# Antibody variants against a DUF4304 domain-containing protein

The antibody covers a mostly helical surface of a DUF4304 domain-containing protein, where hydrophobic side chains lie among lysines and polar groups, with a few strand and loop residues alongside. All structures and changes in binding described here come from computation, not from measurement.

Target sequence: MDLTFEKRWRNLLKRMEQRFEAPVDLNGLVFLVGVQELGQHARAFKKDEKVNLMHIGICVLLLPYGYYRELGRDADGWPHFERDRELPPLTGKEQERLMKEALLDYFER

Starting antibody Fv: VH: QVQLVQSGAEVKKPGSSVKVSCKASGYTWENADAHWVRQAPGQGLEWMGEILFIDGDTDYNQRFKGRVTITADESTSTAYMELSSLRSEDTAVYYCARVHPDILSALHIWGQGTLVTVSS VL: DIVMTQTPLSLSVTPGQPASISCRSSQSLLNSNGKNLLHWYLQKPGQSPQLLIYEASNRASGVPDRFSGSGSGTDFTLKISRVEAEDVGVYYCMQSFDGPYTFGQGTKLEIK

Antibody residues carry H: for the heavy chain or L: for the light chain, and target residues have no prefix. Numbering is sequential along each chain and follows no antibody scheme. Each round mutates the running best, initially the starting design.

Round 1. What does mutating H:tryptophan 29 to asparagine in CDR-H1 do? Prediction: The variant ranks lower and is dropped. H:Trp29 lies against the target's Gln95 and Met99, whereas the asparagine variant cannot be placed reliably. A small polar amide probably cannot replace the broad ring on this helical surface.

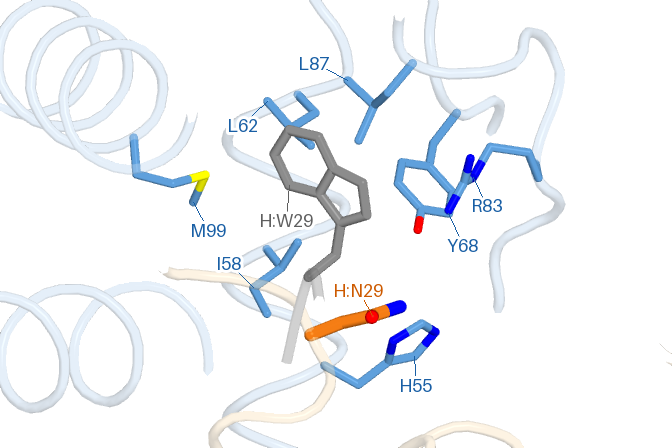
H:tryptophan 29 to asparagine, with the old side chain gray, the new one orange and target residues, including Ile58, Leu62 and Met99, blue. Dashes in these pictures mark polar contacts in a single prediction; the text goes by what most predictions agree on, which may be fewer bonds.

Round 2. How does H:proline 101 to valine in CDR-H3 fare? Prediction: It ranks higher and becomes the running best. The proline's backbone hydrogen-bonds to His55, while the valine only grazes His55, Ile58 and Arg83. The antibody shifts, however, and H:Tyr27 gains packing against Leu26, Glu96 and Met99. Removing proline's backbone constraint may let the wider interface settle.

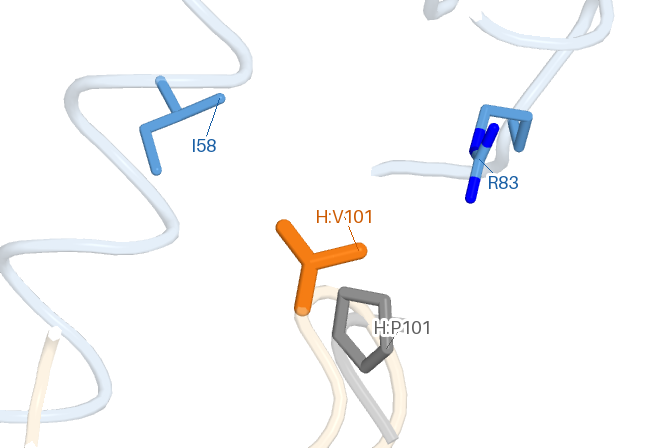
H:proline 101 to valine, with target Ile58 and Arg83.

Round 3. What follows from H:leucine 52 to tyrosine in CDR-H2? Prediction: This is expected to hurt greatly, so leucine stays. H:Leu52 nestles against Lys47, Lys50 and Val51, where the lysines' hydrocarbon stems can offer a nonpolar surface. The tyrosine variant has no dependable pose, and its longer, rigid ring may not fit.

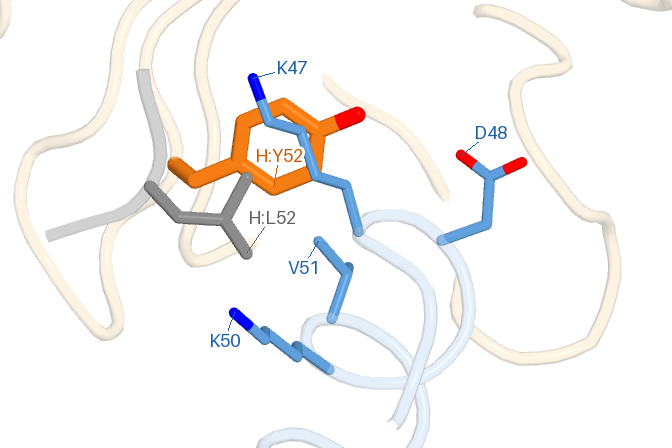
H:leucine 52 to tyrosine, with target Lys47, Asp48, Lys50 and Val51.

Round 4. What if H:aspartate 33 to valine in CDR-H1 is paired with H:isoleucine 54 to tyrosine in CDR-H2? Prediction: The pair ranks about level with the running best and is not kept. H:Val33 packs against Val51, which the aspartate only brushes. H:Tyr54 retains the isoleucine's contacts with Asn27 and Phe31 and adds Gly28 and Met54. The extra contact brings no net gain, and the separate effects are unknown.

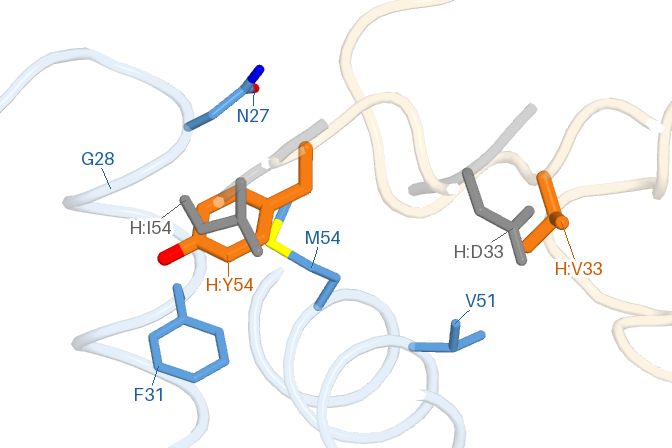
H:aspartate 33 to valine and H:isoleucine 54 to tyrosine, with target Asn27, Gly28, Phe31, Val51 and Met54.

Round 5. How do H:leucine 52 to tryptophan and H:threonine 58 to tyrosine, both in CDR-H2, perform together? Prediction: They rank far lower, and both are discarded. In the running best, H:Leu52 sits against Lys47, Lys50 and Val51, and the backbone of H:Thr58 hydrogen-bonds to Lys47. The variant's placement is uncertain. Added bulk may disturb this region, but this round cannot apportion the blame.

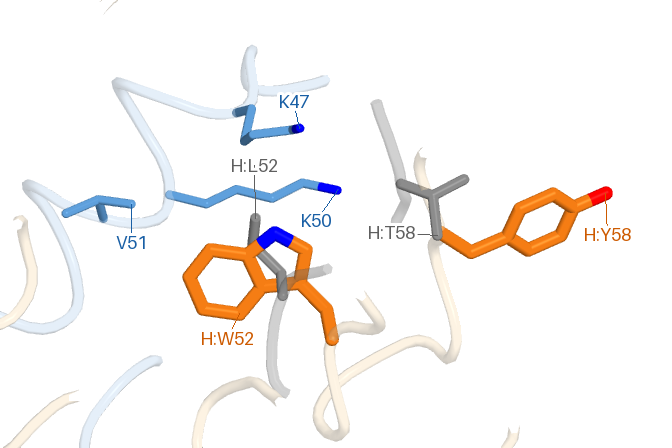
H:leucine 52 to tryptophan and H:threonine 58 to tyrosine, with target Lys47, Lys50 and Val51.

Round 6. What is the effect of H:aspartate 33 to asparagine in CDR-H1? Prediction: The mutation is expected to help and joins the running best. Both side chains make only glancing contact with Val51, though H:Val101 now reaches Leu87. The local contacts do not explain the gain. One possibility is that a neutral amide is easier to shield from water than a charged carboxylate.

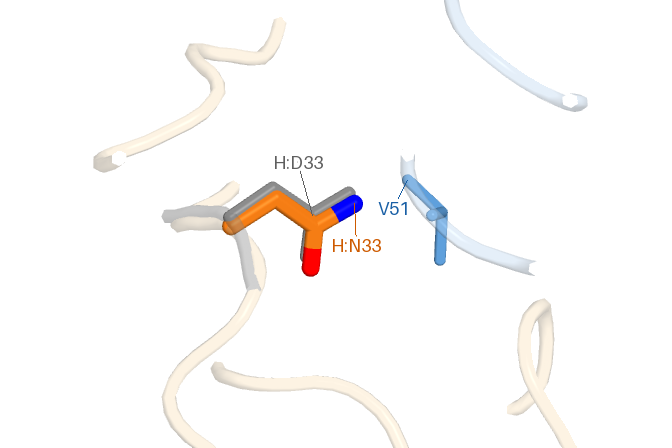
H:aspartate 33 to asparagine, with target Val51.

Round 7. Where does L:leucine 30 to valine in CDR-L1 rank? Prediction: It ranks about the same, and the running best is unchanged. Neither residue makes lasting contact with the target, which is probably why shortening the side chain matters little.

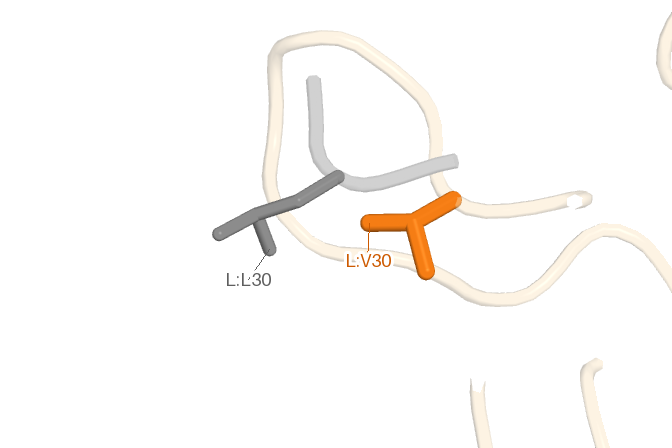
L:leucine 30 to valine, with no target residue near enough to draw.

Round 8. What happens with H:valine 101 to histidine in CDR-H3? Prediction: It is expected neither to help nor to hurt, so valine remains. In the current models, both residues hydrogen-bond to His55 through the backbone. Histidine gives up the valine's packing against Leu87 and gains a hydrogen bond to Tyr68, apparently an even trade.

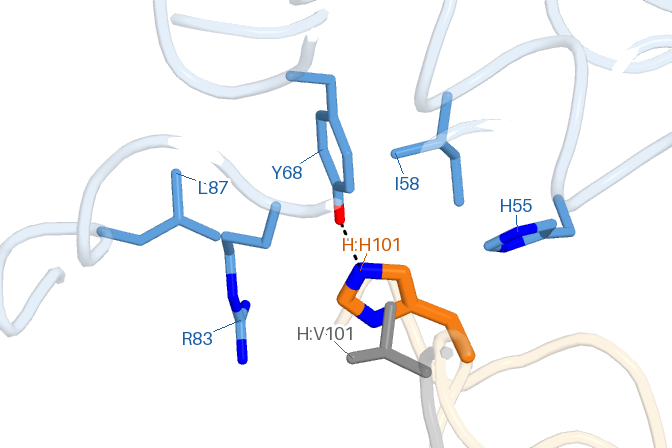
H:valine 101 to histidine, with target residues including His55, Tyr68 and Leu87.

Round 9. How does H:leucine 52 to tryptophan do on its own? Prediction: It ranks far below the running best and is set aside. The leucine's fit against Lys47, Lys50 and Val51 gives way to an unresolved pose, perhaps because the indole is too large. This mutation could therefore account for the result of round 5 without any contribution from H:Tyr58.

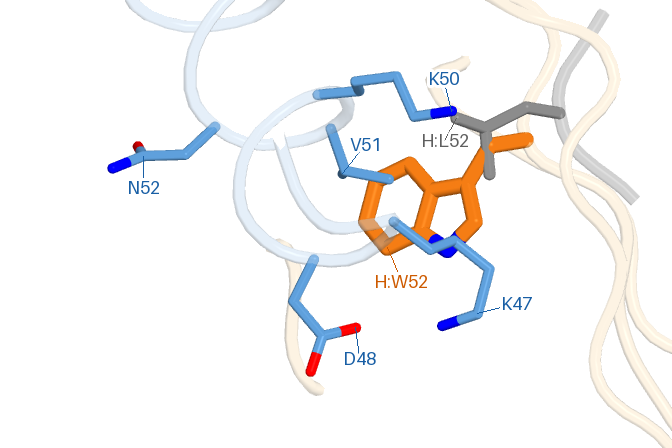
H:leucine 52 to tryptophan, overlaid on the earlier design's pose, with target residues including Lys47, Lys50 and Val51.

Round 10. What about H:leucine 52 to glutamate? Prediction: The variant ranks much lower, and leucine is retained. An acid might seem a natural partner for Lys47 and Lys50, yet no trustworthy pose emerges. Taken with the aromatic variants, this suggests that the lysine stems and Val51 call for a side chain that is both nonpolar and moderate in size.

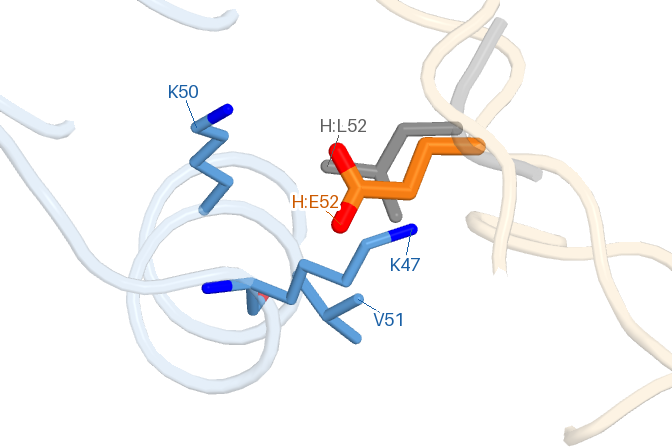
H:leucine 52 to glutamate, with target Lys47, Lys50 and Val51.

Round 11. What comes of combining H:aspartate 102 to asparagine in CDR-H3 with L:asparagine 33 to aspartate in CDR-L1? Prediction: The combination is expected to hurt severely and is not carried forward. H:Asp102 forms a salt bridge with Arg83, hydrogen-bonds to Tyr68 and rests against His55 and Tyr68, while L:Asn33 has no consistent target partner. The variant cannot be positioned with confidence. Losing the charge that pairs with Arg83 is the likelier cause, though neither mutation is tested alone.

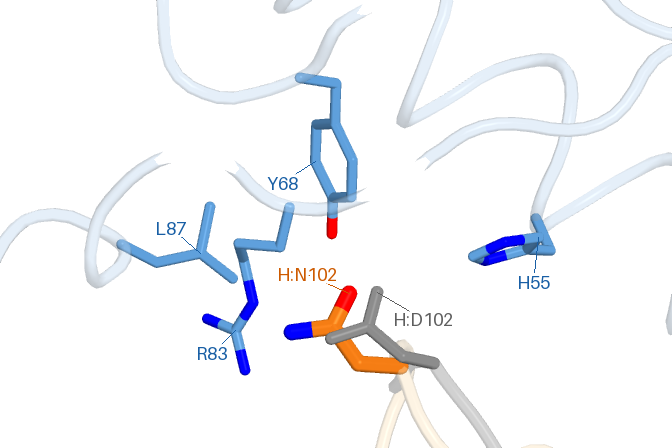
H:aspartate 102 to asparagine, overlaid on the earlier design's pose, with target His55, Tyr68, Arg83 and Leu87.

Round 12. How do H:alanine 32 to leucine in CDR-H1 and H:aspartate 57 to glutamate in CDR-H2 fare together? Prediction: They rank higher, and both enter the running best. The alanine touches Met54, whereas leucine spans Val51 and Met54, and glutamate preserves the aspartate's salt bridge to Lys50. Elsewhere, H:Trp29 gains Ile58, while H:Tyr27 loses Leu26 and Met99 and H:Val101 loses Leu87. Fuller coverage of the hydrophobic patch is a plausible reason, but the credit belongs to the pair.

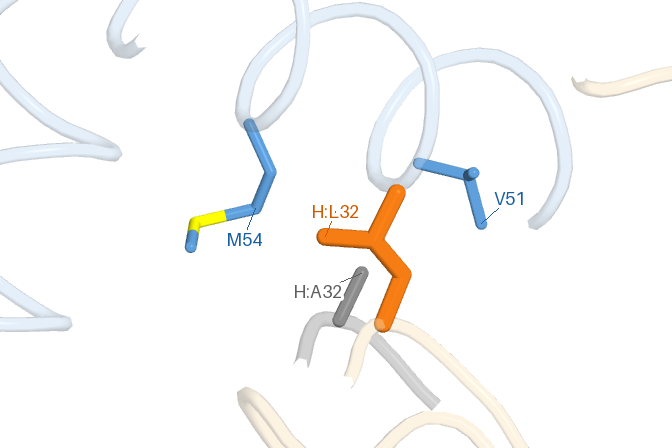
H:alanine 32 to leucine, with target Val51 and Met54.

Round 13. What does H:tryptophan 29 to phenylalanine in CDR-H1 do? Prediction: The ranking is essentially unchanged, and tryptophan stays. H:Trp29 now contacts Ile58, Leu62, Leu87 and Met99. Phenylalanine keeps Leu87 and Met99, trading the others for packing and a backbone hydrogen bond with Gln95. Set beside the asparagine of round 1, this suggests that either hydrophobic ring can serve.

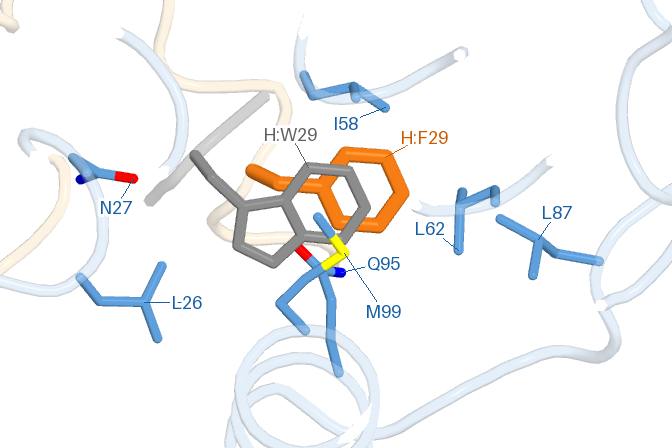
H:tryptophan 29 to phenylalanine, with target residues including Ile58, Leu62, Leu87, Gln95 and Met99.

Round 14. How does H:leucine 52 to tyrosine rank when made in the present running best? Prediction: It again ranks far lower and is rejected. Leucine still lies against Lys47, Lys50 and Val51, and the tyrosine variant still lacks a reliable placement. The mutations adopted since round 3 do not appear to make room for a ring.

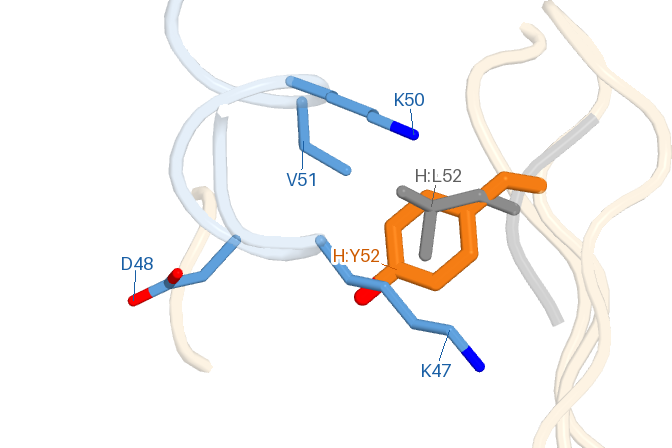
H:leucine 52 to tyrosine, shown with target Lys47, Asp48, Lys50 and Val51.

The overall best is the design from round 12, which ranks far higher than the start and has a confidently predicted interface. It carries H:alanine 32 to leucine, H:aspartate 33 to asparagine, H:aspartate 57 to glutamate and H:proline 101 to valine.

Final antibody Fv: VH: QVQLVQSGAEVKKPGSSVKVSCKASGYTWENLNAHWVRQAPGQGLEWMGEILFIDGETDYNQRFKGRVTITADESTSTAYMELSSLRSEDTAVYYCARVHVDILSALHIWGQGTLVTVSS VL: DIVMTQTPLSLSVTPGQPASISCRSSQSLLNSNGKNLLHWYLQKPGQSPQLLIYEASNRASGVPDRFSGSGSGTDFTLKISRVEAEDVGVYYCMQSFDGPYTFGQGTKLEIK

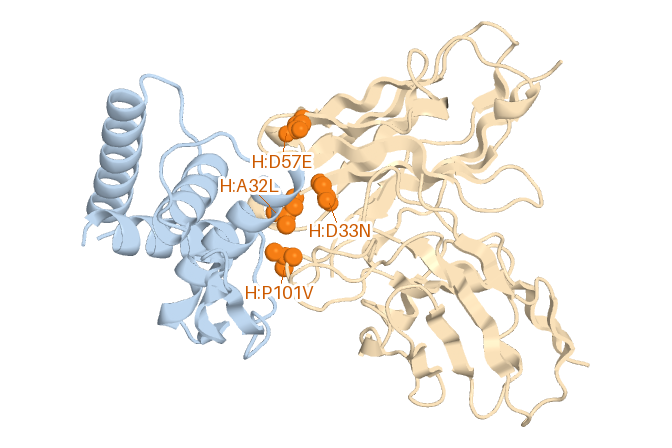
The whole final complex, with the target pale blue, the antibody pale orange and side chains that differ from the start as orange spheres.

Against this target, the predictions favor a heavy-chain interface that combines hydrophobic packing with well-placed acids. They favor an aromatic ring at H:29 against Leu87 and Met99, and leucine at H:52 against Lys47, Lys50 and Val51. In the best model, H:Leu32, H:Ile54 and H:Leu104 extend the packing across Phe31, Val51, Met54 and His55. H:Glu50 pairs with Lys47, H:Asp55 and H:Glu57 with Lys50, and H:Asp102 with Arg83, although none of these acids is tested alone. Valine or histidine suits H:101, where the backbone meets His55, and asparagine is preferred to aspartate at H:33.

The predictions argue against a small polar residue at H:29, proline at H:101 and, most firmly, a large ring or an acid at H:52. Removing the charge at H:102 is probably also best avoided.